Biochemist: The target is bacterial 5-carboxymethyl-2-hydroxymuconate isomerase.

Target sequence: MPHFIIDCSQDILQQRSPDELMDTVYKAADETGLFAPNDIKVRLQPYQYYRLGTDKRSFLHVFGYIMEGRSKEQKANLSRQICIRLSELLADISFLSVNISDFETATYSNKALIHPENTDKDRHFGL

Starting nanobody, numbered sequentially along its chain: QVQLVETGGGLVQPGGSLKLSCAASGSSIRLYVMGWYRQAPGKQRELVATMYYNGRTDSEDSVKGRFTISRDNAKNTVYLQMNSLKPEDTAVYYCNAISDSEAYENYWGQGTQVTVSS

In silico complex, binder last:
């Protein structure tokens, strides 16, 4: 169920393609082992218009949303690994940050929950 | 439904070793993040070790270097090797299985007692 949303200044895309940025976040999340590989969802939205501090030109922030039940240490490692991998890719970026927030099971819904006939868990692993 | 059954607990002297087993039925353990937790009397249940989907493992700082989680997918079983046991390791040890691919699933075993005393 994990969703990772990349918000960035559009200038970032002159140095790194959207696919490269999204693949970096995907691989960092996958390598933690917290999620089935086919459940990881990553998307990117570049901003043409934004305001930063006087000497600051660029930003990238990743909003991570995952189902509740992980420890603070597991979430901290997830955010840190994503941030490390992106920092290696974006050495000159002014602001780079990642946060992890929980979905509450009581308020979360998806297609499988409203159509509960699917019992093949192997599809989440590419099996 | 997934059922988890812990075995291998017992009484051991300080410095000794035990190996706990968690046998799973109803689903394959490879589809879950597997964990060992412990609860000492009057304390909150705490995470001890984790086996992730990709086979990576973690042990928490309090047991790092002494406890090792492992799995045998053919036997559908997760293990906790406990070495250099201390009196403060005395607790009920629980096996846990978590998945959130479709719905949140969270299964617990009944626990096995580990007692470390001179």
């Amino acid at each position: 169920m994990p969703h990772f949303i990349i918000d960035c200044s559009q200038d970032i895309l002159q140095q790194r393609s959207p696919d490269e940025l999204m693949d970096t976040v995907y691989k960092a999340a996958d390598e933690t082992g917290l999620f089935a590989p086919n459940d990881i969802k990553v998307r990117l939205q570049p901003y043409q218009y934004y305001r930063l501090g006087t000497d600051k030109r660029s930003f990238l922030h990743v909003f991570g949303y995952i189902m509740e039940g992980r420890s603070k240490e597991q979430k901290a490692n997830l955010s840190r690994q994503i941030c490390i991998r992106l920092s290696e890719l974006l050495a000159d970026i002014s602001f780079l940050s990642v946060n992890i927030s929980d979905f509450e099971t009581a308020t979360y819904s998806n297609k499988a929950l409203i159509h509960p006939e699917n019992t093949d868990k192997d599809r989440h692993f590419g099996l | 439904q997934v059922q988890l059954v812990e075995t291998g607990g017992g009484l051991v002297q300080p410095g000794g070793s035990l190996k706990l087993s968690c046998a799973a039925s109803g689903s394959s353990i490879r589809l879950y993040v597997m964990g060992w937790y412990r609860q000492a009397p009057g304390k909150q249940r705490e995470l001890v070790a984790t086996m992730y989907y990709n086979g990576r493992t973690d042990s928490e700082d309090s047991v790092k270097g002494r406890f090792t989680i492992s799995r045998d997918n053919a036997k559908n079983t997760v293990y906790l090797q406990m070495n250099s046991l201390k009196p403060e390791d005395t607790a009920v040890y629980y096996c846990n299985a978590i998945s959130d691919s479709e719905a949140y699933e969270n299964y617990w075993g009944q626990g096995t007692q580990v007692t470390v005393s001179s």

Structural biologist: The structures and binding outcomes discussed here are computed predictions, not measurements.

Biochemist: What does Y53->L in the binder's CDR2 do?

Structural biologist: It is predicted to boost binding and is carried forward. Leucine keeps the backbone hydrogen bond to target G33 and the contact with F35, but gives up tyrosine's contacts with L34 and F125. Binder N54 now rests against target G33, so the smaller side chain may let the loop settle better.

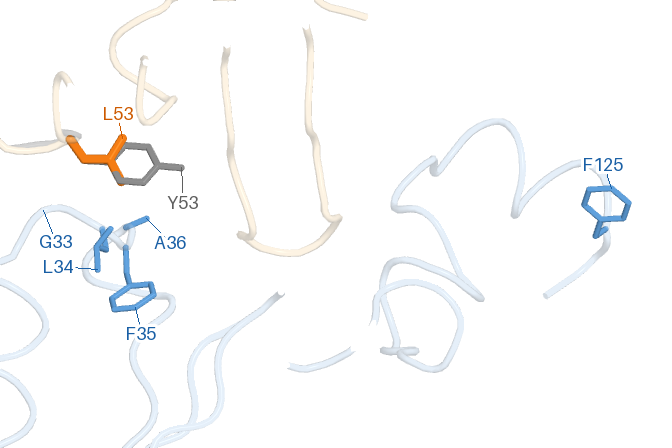
Y53->L near target G33, L34, F35 and F125, with the old side chain gray, the new one orange and target residues blue. Only one of the repeated predictions is pictured each time, with dashes for its possible hydrogen bonds; the description keeps to bonds found in a majority of the models.

Biochemist: What about R56->L + D100->Y, in CDR2 and CDR3?

Structural biologist: That mutant is far less likely to bind, by the model, and is dropped. Binder R56 normally hydrogen-bonds to the target's T32 backbone, while binder D100 contacts target M1 and M67 and forms a salt bridge with R70. The mutant cannot be placed reliably, and neither edit can be blamed alone.

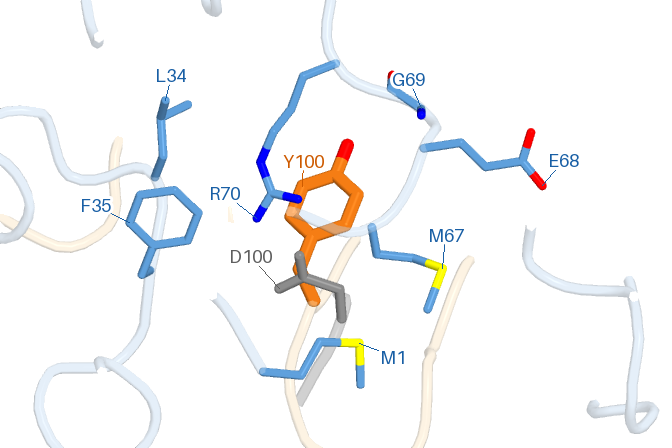
D100->Y beside target M1, M67 and R70.

Biochemist: And R56->T + A103->I, in the same loops?

Structural biologist: The pair is predicted to diminish binding sharply. Threonine loses the bond to target T32, isoleucine only grazes target A112 and L113, and binder D100 leaves target M67. Alanine only brushes L113 to begin with, so the contacts don't explain so large a drop.

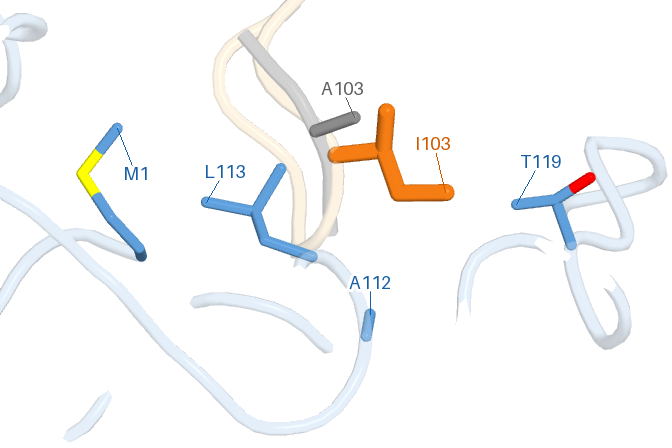
A103->I with target A112 and L113.

Biochemist: How does L53->R fare in CDR2?

Structural biologist: By the model, it is much less likely to bind, so leucine stays. Arginine keeps the contacts with target G33 and F35 and adds A36, but CDR3 loses contacts with target M67, D39 and A112. A long, charged side chain may fit this nonpolar patch poorly.

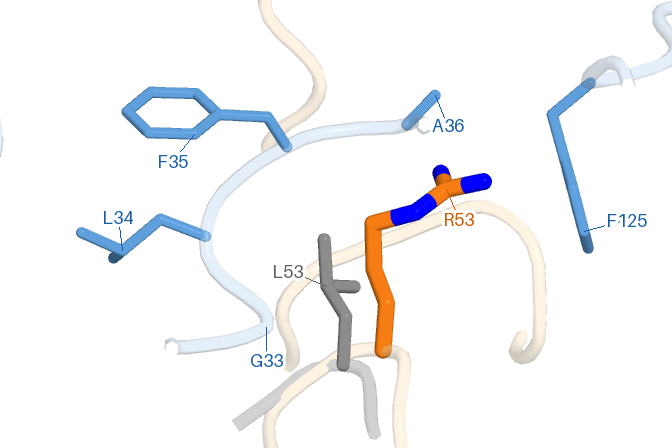
L53->R near target G33, F35 and A36.

Biochemist: What happens with R56->K?

Structural biologist: Predicted binding is about the same, and arginine stays. Lysine hydrogen-bonds to the backbone of target E31 instead of T32, apparently an even trade.

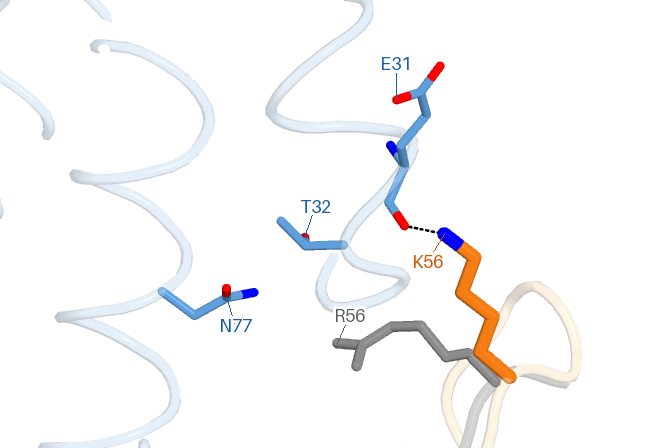
R56->K beside target E31 and T32.

Biochemist: And V33->L + I98->F, in CDR1 and CDR3?

Structural biologist: Together they are predicted to boost binding, and both join the best design so far. Phenylalanine lies against target G69 and R70, which isoleucine hardly reaches, while leucine has looser contact than valine with target L34. Binder E102 and Y104 also gain packing against target R123 and E68, respectively. The ring may fill space usefully, but the credit belongs to the pair.

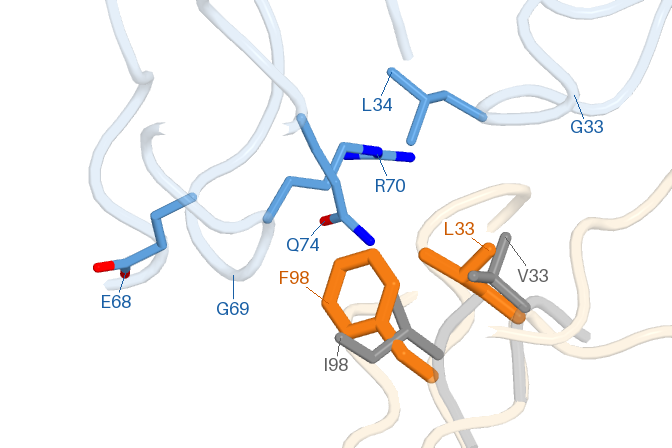
V33->L + I98->F among target L34, G69, R70 and Q74.

Biochemist: What does R30->S do in CDR1?

Structural biologist: It is predicted to diminish binding. Serine has no stable partner in place of arginine's salt bridge with target D122, and binder L31 comes away from target K121 and F125. The charge pair probably helps hold this loop down.

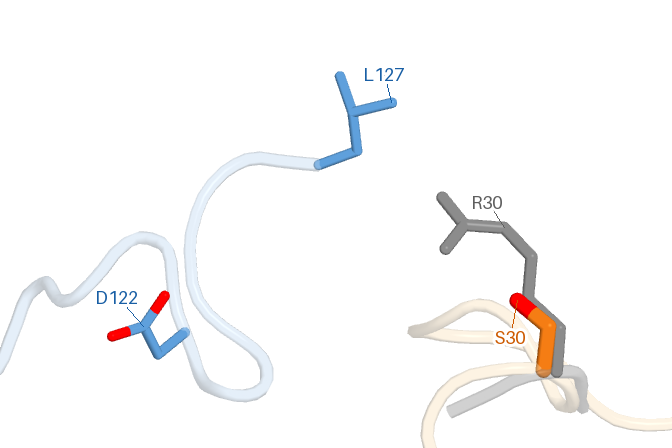
R30->S near target D122 and L127.

Biochemist: How about E102->S in CDR3?

Structural biologist: The mutant is about as likely to bind, by the model, and isn't adopted. Glutamate's salt bridge with target R123 and backbone bond to N110 go, but serine hydrogen-bonds to target R123 and H124, which may compensate.

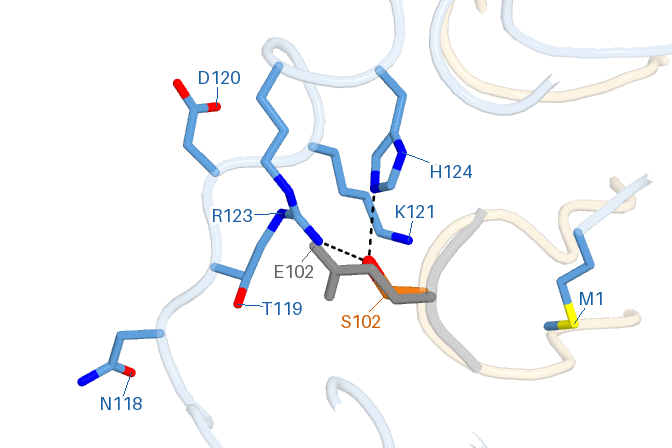
E102->S with target R123 and H124.

Biochemist: And D100->E, in the same loop?

Structural biologist: Predicted binding holds level, so aspartate remains. Glutamate preserves the salt bridge with target R70, reaches M1 and P2, and bonds to the M67 backbone. Binder F98 and E102 lose some contacts, perhaps offsetting those gains.

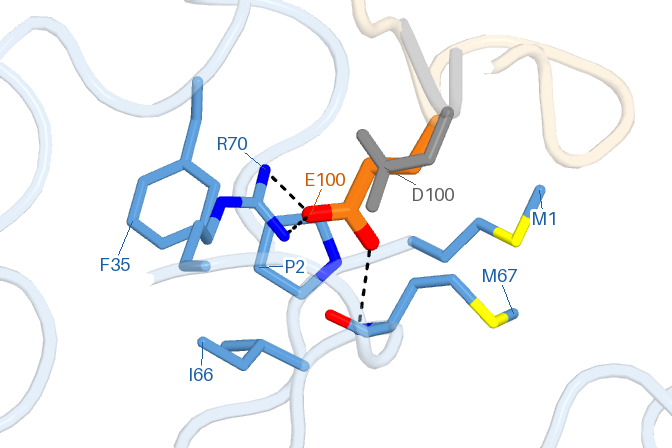
D100->E among target M1, P2, M67 and R70.

Biochemist: What comes of Y104->S, further along CDR3?

Structural biologist: There is no real change in predicted binding, and tyrosine is retained. Serine loses target E68 but still meets M67 and T105, adding a hydrogen bond to the latter. The aromatic ring seems dispensable.

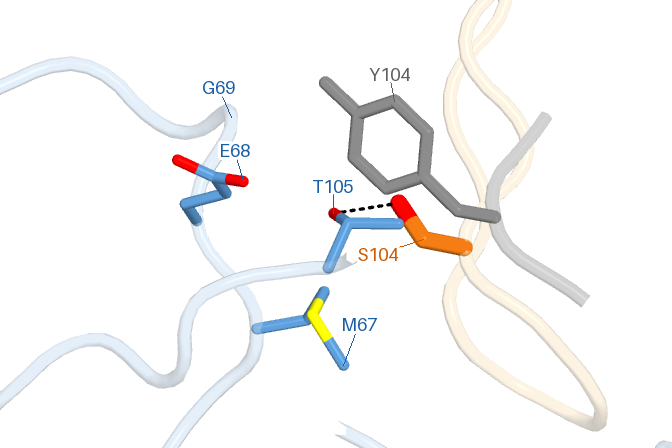
Y104->S beside target M67, E68 and T105.

Biochemist: What about R56->L by itself?

Structural biologist: By the model, it is about as likely to bind as the best design so far, which stands. Leucine loses the bond to target T32 and merely brushes E31, so that bond looks optional. This casts suspicion on D100->Y in the earlier pair, although the surrounding design has since changed.

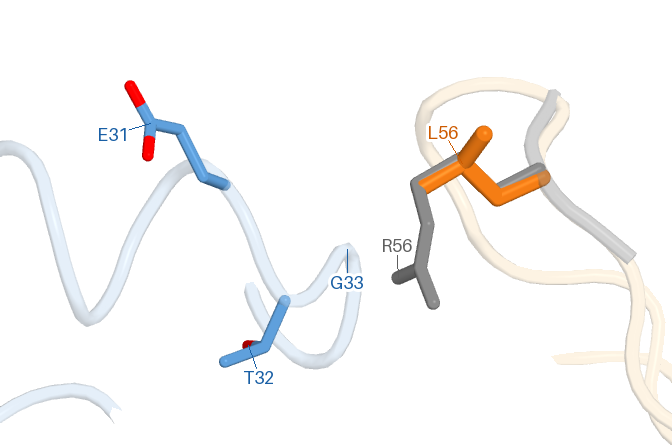
R56->L near target E31, T32 and G33.

Biochemist: And D100->P?

Structural biologist: It is predicted to diminish binding severely, leaving no trustworthy placement on the target. Proline cannot reproduce aspartate's salt bridge with target R70, and it restricts the backbone. Either could unsettle CDR3.

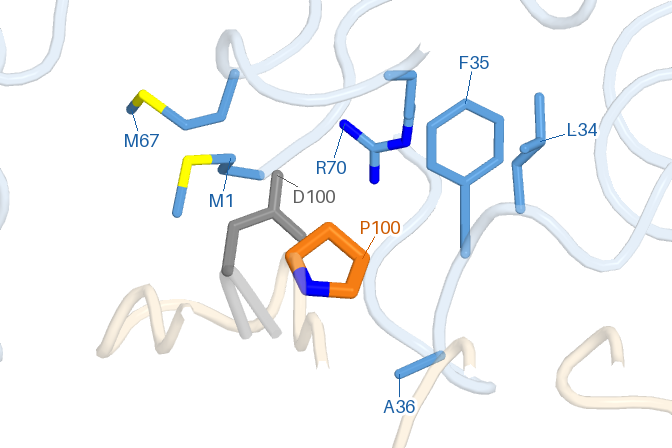
D100->P with target M1, M67 and R70.

Biochemist: How does Y104->R fare?

Structural biologist: It is less likely to bind, by the model. Arginine keeps target M67 and T105, reaches M1 and L113, and bonds to the T105 and Y108 backbones. However, binder R30 and L31 lose their hold on target D122, K121 and F125. The local gains seem to come at CDR1's expense.

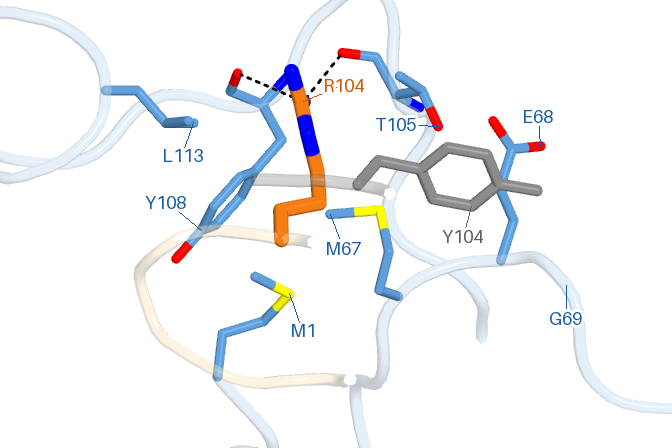
Y104->R among target M1, M67, T105, Y108 and L113.

Biochemist: What does N54->L do in CDR2?

Structural biologist: This edit is predicted to diminish binding greatly. Asparagine hydrogen-bonds to the target's E31 backbone and sits against G33, whereas leucine only skims target D30. Its side chain cannot donate a hydrogen bond, which plausibly matters against this stretch of backbone.

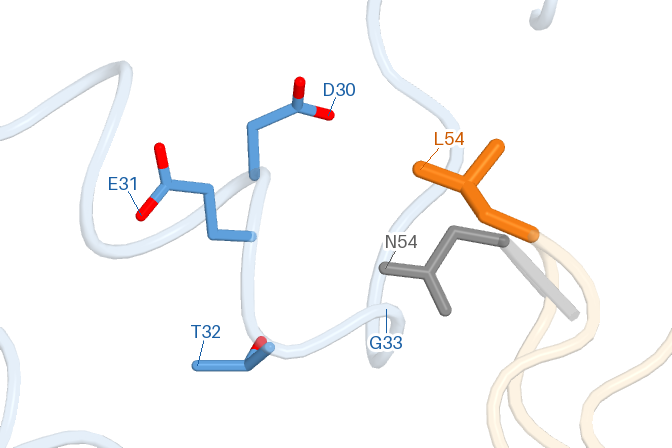
N54->L beside target D30, E31 and G33.

Biochemist: And R30->V + N54->Y, across CDR1 and CDR2?

Structural biologist: The model makes this mutant far less likely to bind and finds no dependable arrangement for it. The side chains that bond to target D122 and E31 are both replaced, so their shares of the loss can't be separated.

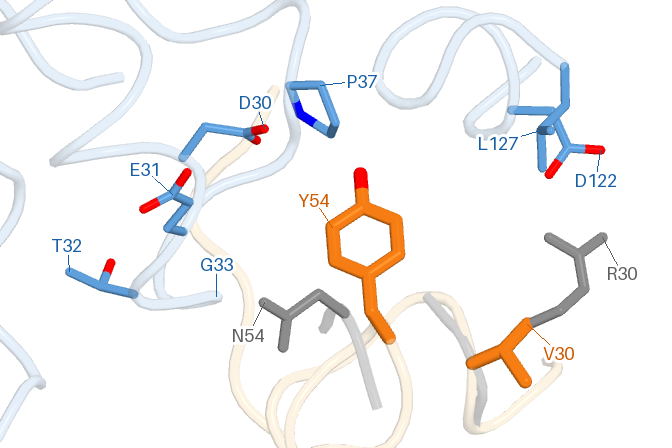
R30->V + N54->Y laid onto the earlier design's pose, near target E31, G33 and D122.

Biochemist: What about R30->G + L33->F, both in CDR1?

Structural biologist: They are predicted to diminish binding steeply. Phenylalanine sits more snugly than leucine against target L34 and Q74, but glycine forfeits the salt bridge with target D122, and binder L31 and L53 lose target F125. That resembles R30->S, though phenylalanine may contribute too.

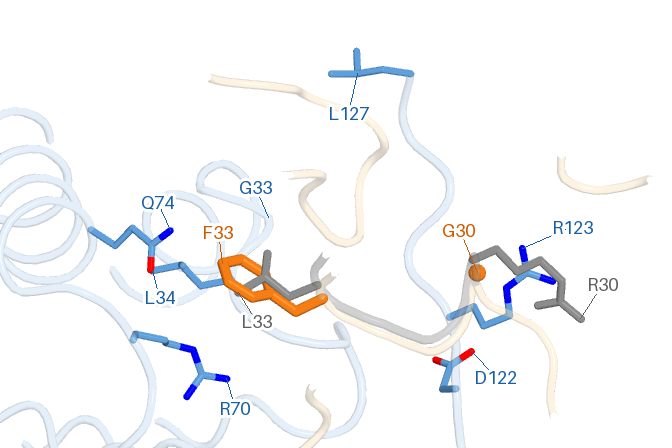
R30->G + L33->F with target L34, Q74 and D122.

Biochemist: And L53->R + F98->I, in CDR2 and CDR3?

Structural biologist: That combination is much less likely to bind, by the model. Arginine gains target A36 and a bond to the F35 backbone but loses F125, while isoleucine keeps target G69 without R70. The binder shifts, and its R30 and L31 lose their contacts. L53->R also fares badly alone, so the effect of reversing F98 is unclear.

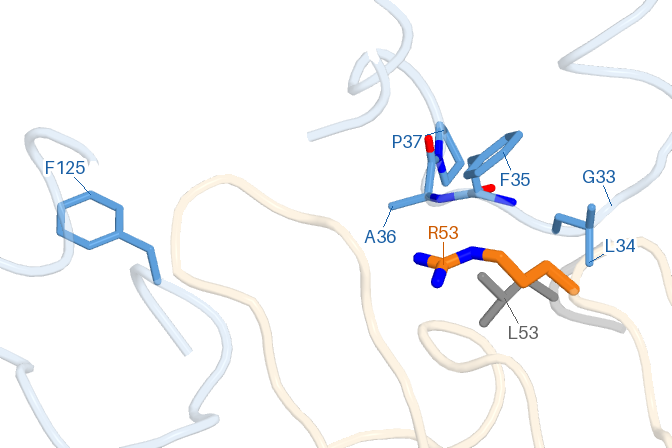
L53->R near target G33, F35, A36 and F125.

Biochemist: Which design comes out best overall?

Structural biologist: The one carrying V33->L + Y53->L + I98->F. By the model, it is far more likely to bind than the starting nanobody, with moderate confidence in its interface.

Its sequence is: QVQLVETGGGLVQPGGSLKLSCAASGSSIRLYLMGWYRQAPGKQRELVATMYLNGRTDSEDSVKGRFTISRDNAKNTVYLQMNSLKPEDTAVYYCNAFSDSEAYENYWGQGTQVTVSS

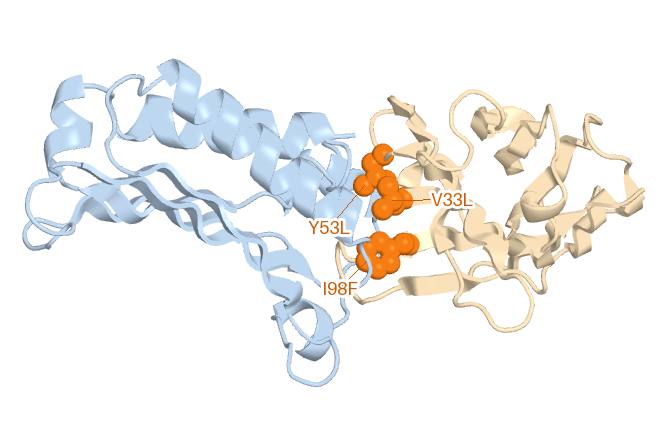
The whole final complex, with the target pale blue, the binder pale orange and side chains that differ from the start as orange spheres.

Biochemist: What does this target want from a binder?

Structural biologist: The predictions favor keeping all three loops engaged. In CDR1, that means arginine at 30 facing target D122, with binder L31 against target K121 and F125. In CDR2, they favor leucine over tyrosine or arginine at 53, beside target F35, and asparagine at 54 to bond with the target's E31 backbone. In CDR3, they favor either acidic residue at 100 for target R70, and phenylalanine at 98 against target G69 and R70, a benefit seen only together with leucine at binder position 33.

Binder positions 56, 102 and 104 are more forgiving: the first accepts lysine or leucine, and the other two each accept serine. The predictions argue against arginine at 53 or 104, proline at 100, leucine at 54 and removing R30. They also warn against adding contacts in one loop while another loses its grip.